User: Which surface does this 88-residue minibinder cover on its target, cytokinin riboside 5'-monophosphate phosphoribohydrolase from Betaproteobacteria?

Target: MVNPVFSIAVYCGSRPGTEPAHTDAATEVGTWIGSRGGQLVYGGGKTGLMGTVARACAQAGGRVLGVMPRALVAREVANTDCDELVVVETMHERKAIMAERSDAFIAMAGGIGTFEELFEIWTWRQLGYHNKPVGLLNINGYYDGLNTFIQTALRAEFMDDRQMALIEVGCEPAALLHTLVGHWEDNLKGR

Starting binder: SKKIFVFKIFAKRDREAAENLERIFKNWLKMAEKKREEYLKDPGTLSEESFKYLLLLIKQFEAMAKEAYEQKIHYKKLWEKYEELLKQ

Computed backbone of the complex, before any changes:
């Protein structure tokens, strides 16, 4: 087994949603990571967008690392086909391990768990706990409301331009992933 | 059954996520309210236009915190429902 060239955390739903575009994006994200020698770091589930991204990454030859709380490790939930499955005791530990094991983060469509993960990893960057790239994949306008909220915060001078630069928003999976990995590579070269 | 037990675990996970989001949004609300108080004491701390957006942002944080609270309650009740079903 070869060490992955990079690791990307993917936050996304355990359900596929009602629009095929979200599943198509999950496939594209997983394939992009896997075909480039990368590692997927994700929640360890086998269904919905989570399952789709993991299967696509594995099928493209990538490494799959799942992180899952012990209480959720059940045959119906856990993806036992991961190259590594890290079992933790709390949701906080899950988020911390996912952040520690990743070079960049991307959020896709999902529910309240995905929103919580996105806001926390973005906040952790704002607080200086990490300087890793954070991306938001806005497929079919799913996150248009969040973009409006961000602009209101900027205009209120509640956030400044530096803070806003800490999240990359895109609607094309490959372009966004390329940008995130590029920023990570720039960080390695001296910031 | 096995299925209901899994549903109970998911309800607990989603309640915990809602609880953390509620905490985050309430903290943001407190920060924005502090900025509003600073403006009211010294109007030179923000432009009038930026202050209008700050008021909109406060309303948004209130709504987000309220929604997170409601989701927390929803999933707590769902967990209790599944717990009761498992006793039958």
């Amino acid at each position: 087994m070869v060490n992955p060239v990079f690791s990307i955390a993917v936050y996304c739903g355990s359900r596929p949603g009602t629009e095929p575009a979200h599943t198509d994006a999950a496939t594209e994200v997983g394939t992009w990571i896997g075909s480039r020698g990368g590692q997927l770091v994700y929640g360890g589930g086998k269904t919905g967008l989570m399952g789709t991204v993991a299967r696509a990454c594995a099928q493209a030859g990538g490494r799959v690392l799942g992180v899952m709380p012990r209480a959720l490790v059940a045959r119906e939930v856990a993806n036992t086909d991961c190259d590594e499955l890290v079992v933790v005791e709390t949701m906080h530990e899950r988020k911390a391990i996912m952040a520690e094991r990743s070079d960049a983060f991307i959020a896709m469509a999902g529910g309240i768990g995905t929103f919580e993960e996105l806001f926390e990893i973005w906040t952790w960057r704002q607080l200086g706990y990490h300087n890793k790239p954070v991306g938001l994949l806005n497929i079919n306008g799913y996150y248009d409301g969040l973009n409006t909220f961000i602009q209101t915060a900027l205009r209120a001078e509640f956030m400044d331009d530096r803070q806003m630069a800490l999240i990359e928003v895109g609607c094309e999976p490959a372009a966004l992933l390329h940008t995130l990995v590029g920023h990570w590579e720039d960080n390695l070269k001296g910031r | 059954s096995k299925k209901i037990f899994v549903f109970k675990i998911f309800a607990k996970r989603d309640r915990e996520a809602a609880e953390n989001l509620e905490r985050i949004f309430k903290n943001w609300l407190k920060m924005a309210e502090k900025k509003r108080e600073e403006y009211l004491k010294d109007p030179g701390t923000l432009s009038e236009e930026s202050f209008k957006y700050l008021l909109l942002l406060i309303k948004q944080f209130e709504a987000m915190a309220k929604e997170a609270y409601e989701q927390k309650i929803h999933y707590k009740k769902l967990w209790e429902k599944y717990e009761e079903l498992l006793k039958q």

Advisor: It covers a largely helical surface. The binder's first helix runs from the target's Leu72 and Arg75, past Ile112, Glu116 and Glu120, to an aromatic patch of Phe119, Phe149 and Phe158. Its second helix returns across the target's Arg155, Thr152 and Phe149 toward Ile112. All structures and binding effects here are computed, not measured.

User: Binder Val6 rests against the target's Val77. Where does Val6Tyr stand relative to the starting design?

Advisor: Behind it in predicted binding. The tyrosine cannot be placed reliably, so it is only a guess that the ring is too bulky here. The starting design remains the parent, meaning the best design so far.

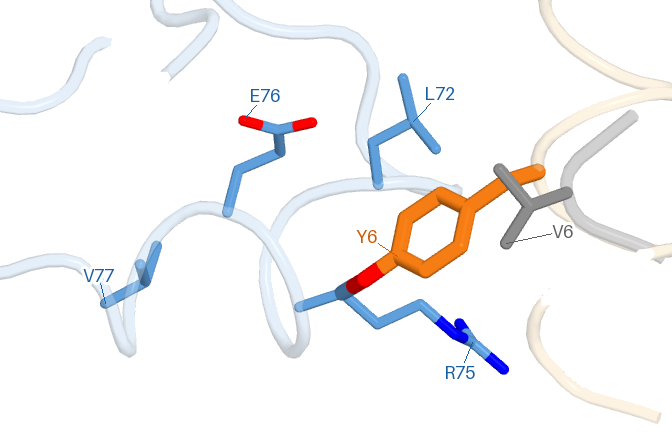
Val6Tyr near target Leu72, Arg75 and Val77, with the old side chain gray, the new one orange and target residues blue. Dashes in these pictures mark polar contacts in a single prediction; the text counts only contacts that most of the models share.

User: Glu67, on the binder's second helix, has no stable target contact. Is Glu67Trp worth keeping?

Advisor: Yes, predicted binding improves, and this becomes the parent. The tryptophan lies against the target's Ile112, probably burying nonpolar surface that the charged glutamate leaves uncovered.

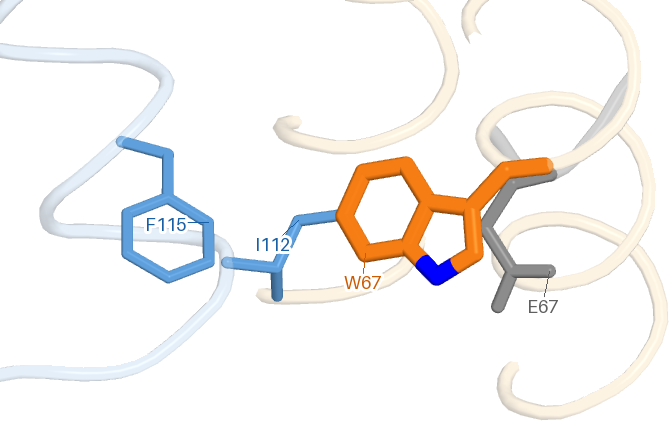
Glu67Trp beside target Ile112 and Phe115.

User: On that helix, Tyr53 hydrogen-bonds to target Arg155 and touches Ala156, while Leu57 nestles among target Phe149, Thr152, Ala153 and Phe158. True or false: Tyr53Ile with Leu57Met binds about as well as the parent?

Advisor: False; it is predicted to bind far worse and is dropped. Neither new side chain has a dependable modelled position. Losing the hydrogen bond or the leucine's fit could be responsible, but the pair cannot tell us which.

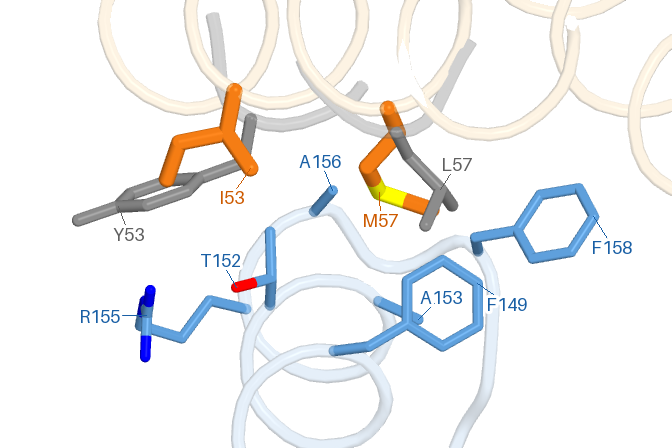
Tyr53Ile and Leu57Met with target Phe149, Thr152, Arg155 and Phe158.

User: Arg13, on the binder's first helix, touches target Met91 and lies near target Arg94. Does Arg13Gln improve affinity?

Advisor: Yes, predicted affinity rises, and the mutation is carried forward. Glutamine retains the Met91 contact, so the likely benefit is relief from repulsion between two positive charges.

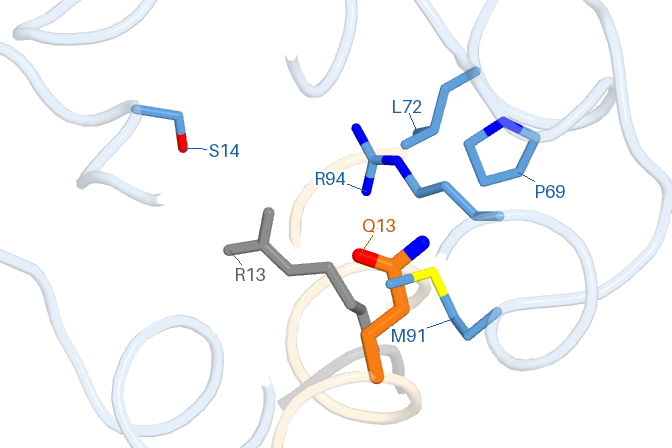
Arg13Gln with target Leu72, Met91 and Arg94.

User: In this parent, binder Lys2 touches target Arg75 and forms a salt bridge with Glu76. Where does Lys2His stand?

Advisor: Level with the parent in the predictions, so lysine stays. Histidine touches Arg75 and hydrogen-bonds to its backbone, perhaps making up for the lost salt bridge.

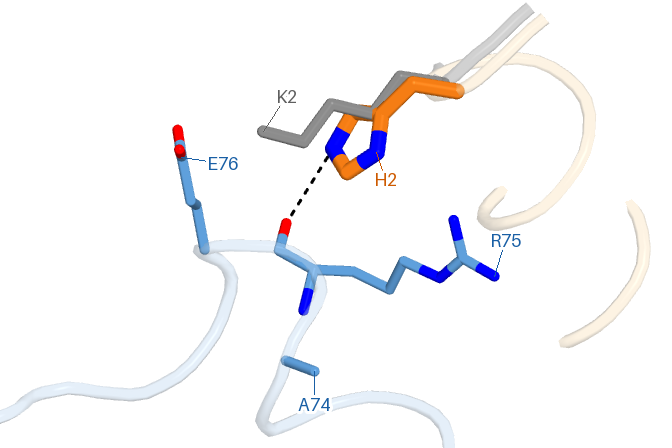
Lys2His beside target Ala74, Arg75 and Glu76.

User: A turn along the helix, binder Phe5 leans on the same Arg75. Would Phe5Glu be worth adopting?

Advisor: Yes, modelled binding improves, making this the parent. Glutamate forms a salt bridge with Arg75, which suggests that an opposite charge suits this spot better than a ring. Farther away, binder Trp28 gains a hydrogen bond to target Gln126 and contact with Met159, while binder Met64 reaches target Phe119. Those shifts may also contribute.

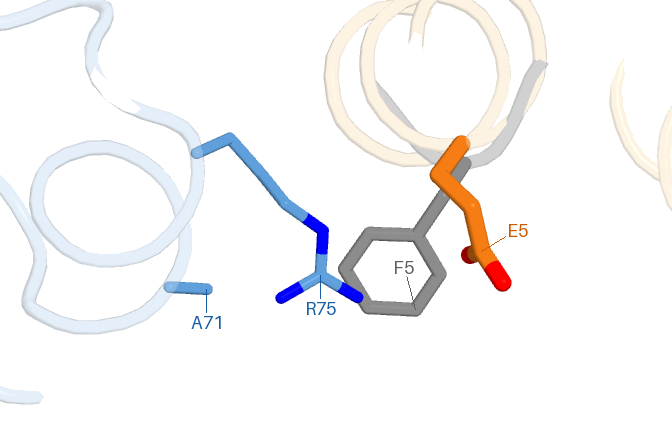
Phe5Glu with target Ala71 and Arg75.

User: Binder Lys2 now lacks a stable contact, and Phe61, on the second helix, meets target Phe149 and Phe158. True or false: Lys2Glu with Phe61Leu leaves binding about the same?

Advisor: False; the variant is predicted to bind better, and both mutations join the parent. Glu2 forms a salt bridge with target Arg75, while Leu61 keeps the Phe149 contact and gives up Phe158. Charge pairing, an easier fit against the aromatic patch, or both could explain the gain.

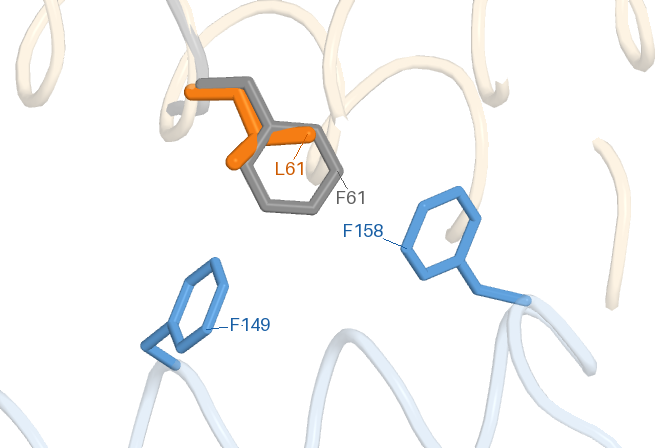
Phe61Leu beside target Phe149 and Phe158.

User: Binder Glu49, early in the second helix, makes no lasting contact with the target. Does Glu49Val raise affinity?

Advisor: No, computed affinity holds steady, and the parent is unchanged. Valine does not engage the target either, which probably explains the indifference.

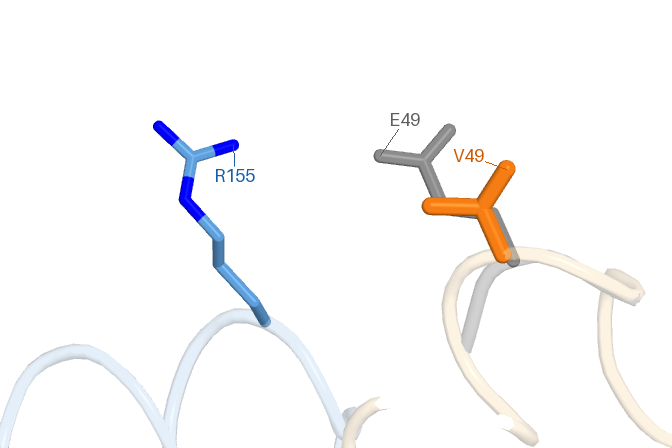
Glu49Val with target Arg155.

User: Binder Gln13 touches target Met91, and binder Met64 touches target Phe119 and Phe149. How does Gln13Asn with Met64Leu compare with the parent?

Advisor: They are level in predicted binding, so neither mutation is kept. Asn13 still reaches Met91, and Leu64 holds Phe149 but loses Phe119. Asparagine, like glutamine, presumably avoids the charge repulsion, though opposing effects of the two mutations could be cancelling.

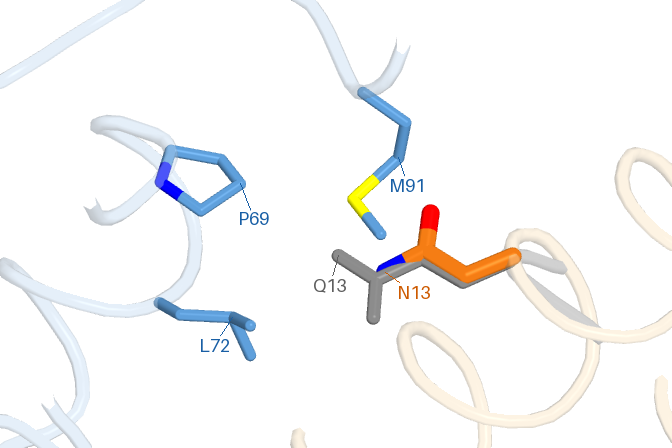
Gln13Asn with target Pro69, Leu72 and Met91.

User: Leu56, on the binder's second helix, lies against target Thr152. Is Leu56Gln worth keeping?

Advisor: Not especially; expected binding barely changes, and leucine stays. Glutamine keeps the contact and adds a hydrogen bond to Thr152, while binder Arg23 loses its salt bridge to target Glu120. The new bond may simply replace one that glutamine would otherwise make with water.

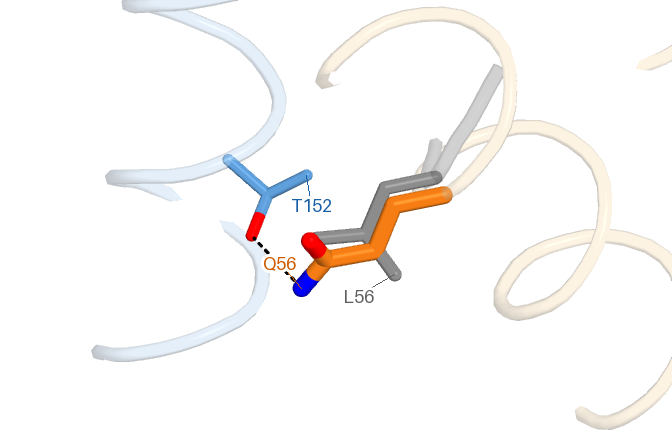
Leu56Gln beside target Thr152.

User: Binder Leu61 sits against target Phe149. True or false: the Leu61Tyr variant and the parent bind about equally?

Advisor: False; predicted binding is far worse, so leucine is retained. Tyrosine touches Phe149 and Phe158, as phenylalanine does, but the first helix loses contacts: binder Arg23 with target Glu120, binder Ile24 with target Phe119, and binder Trp28 with target Trp122. The larger ring and its polar hydroxyl may fit this oily patch poorly and unseat the neighbouring helix.

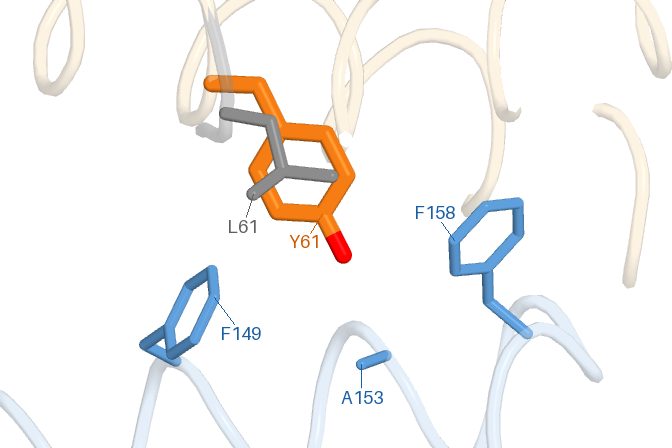
Leu61Tyr with target Phe149, Ala153 and Phe158.

User: Back at binder Leu56, against target Thr152, does Leu56Glu improve affinity?

Advisor: No, predicted affinity is about the same, and the parent stands. Glutamate still touches Thr152, and binder Gln60 gains a hydrogen bond to that threonine. With nonpolar, polar and charged side chains faring alike, this looks like a tolerant position at the rim.

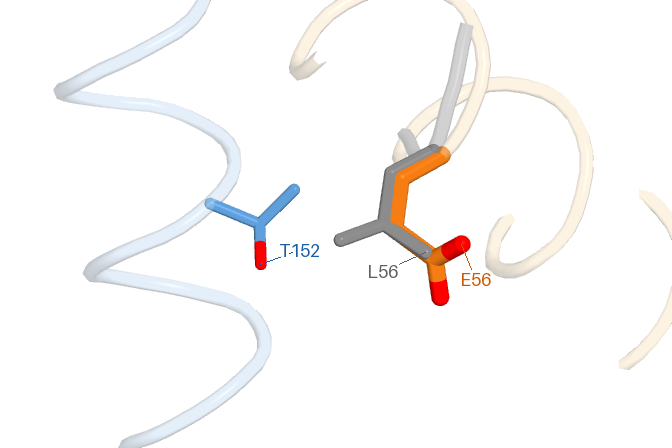
Leu56Glu beside target Thr152.

User: Binder Asn20 hydrogen-bonds to target Glu116 and Glu120. Binder Ser50 hydrogen-bonds to target Glu157 and the Arg155 backbone. Where does Asn20Lys with Ser50Ile stand?

Advisor: Behind the parent in modelled binding, so it is set aside. Lys20 trades the hydrogen bonds for a salt bridge with Glu120, but comes close to the target's positive Lys95. Ile50 touches target Ala156 and Glu157 without serine's hydrogen bonds. Elsewhere, binder Arg23, Leu46 and Leu54 lose contacts, although Gln60 gains a hydrogen bond to target Thr152. Lost polar bonds and repulsion are plausible causes, but neither mutation can be blamed alone.

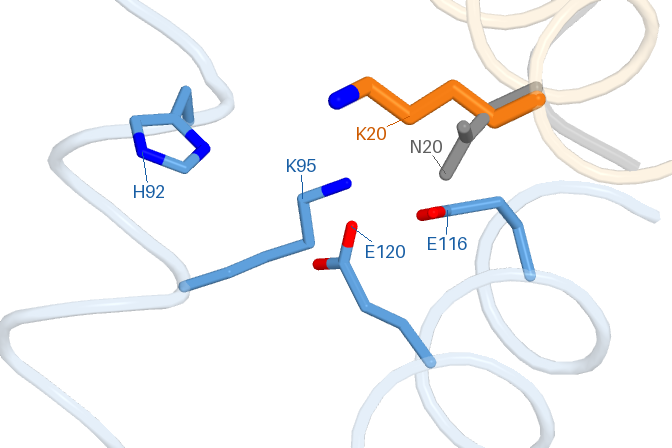
Asn20Lys with target Lys95, Glu116 and Glu120.

User: Binder Glu2 has its salt bridge with target Arg75. Would Glu2Leu be worth adopting?

Advisor: Not especially; computed binding hardly moves, and glutamate stays. Leucine rests on Arg75, as does binder Ile9 now, and binder Phe25 reaches target Phe115. Binder Glu5 loses its packing against Arg75, and binder Arg23 its salt bridge. Position 2 again seems permissive, which hints, without proving it, that Phe61Leu matters more in the earlier pair.

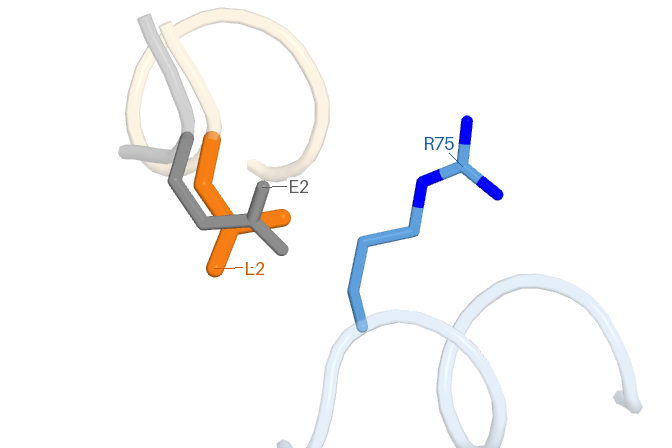
Glu2Leu beside target Arg75.

User: Met31, on the binder's first helix, touches target Phe158. True or false: Met31Tyr binds about as well as the parent?

Advisor: True, according to the prediction, and methionine is kept. Tyrosine also meets Phe158, so either side chain apparently covers that ring adequately. Binder Arg23 again loses its salt bridge at no evident cost.

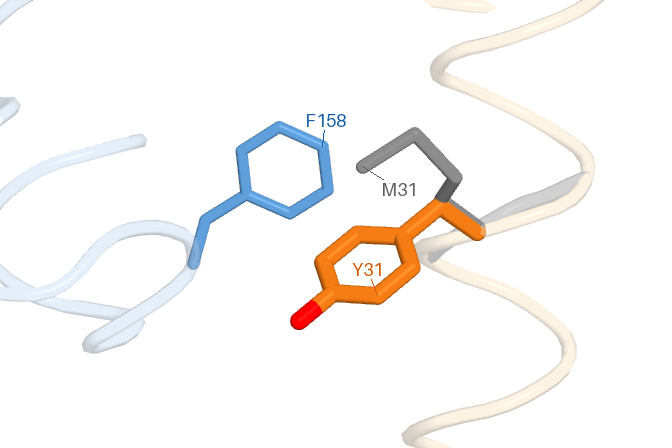
Met31Tyr beside target Phe158.

User: Which design is best overall?

Advisor: The one carrying Lys2Glu, Phe5Glu, Arg13Gln, Phe61Leu and Glu67Trp. It is predicted to bind far better than the start, and its interface is modelled with confidence.

Its sequence: SEKIEVFKIFAKQDREAAENLERIFKNWLKMAEKKREEYLKDPGTLSEESFKYLLLLIKQLEAMAKWAYEQKIHYKKLWEKYEELLKQ

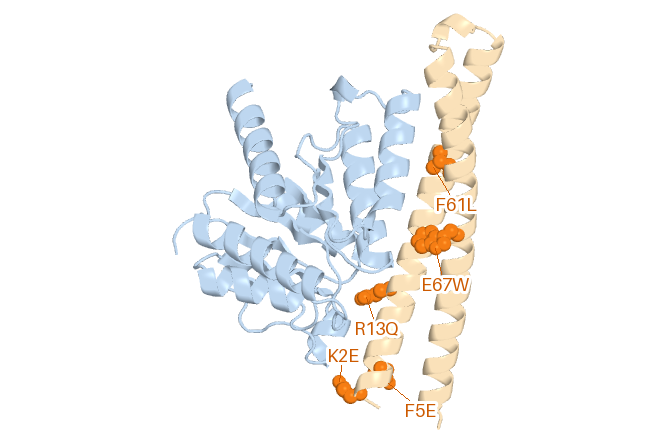
The whole final complex, with the target pale blue, the binder pale orange and side chains that differ from the start as orange spheres.

User: What does this target want from a binder?

Advisor: The predictions favor a nonpolar core, with binder Leu21, Trp28, Leu57 and Leu61 covering the patch around target Phe119, Phe149 and Phe158. They also favor tryptophan at binder position 67, against target Ile112 and Phe115, an acid at position 5 facing target Arg75, and a neutral amide at position 13 near target Arg94.

They support retaining the binder's hydrogen-bonding Asn20, Ser50 and Tyr53, although the evidence for these, as for Leu57, comes from paired mutations. Binder positions 2, 31, 49 and 56 appear tolerant. What they disfavor is tyrosine in place of the binder's Val6 or Leu61, and positive charge beside the target's Arg94 or, less certainly, Lys95.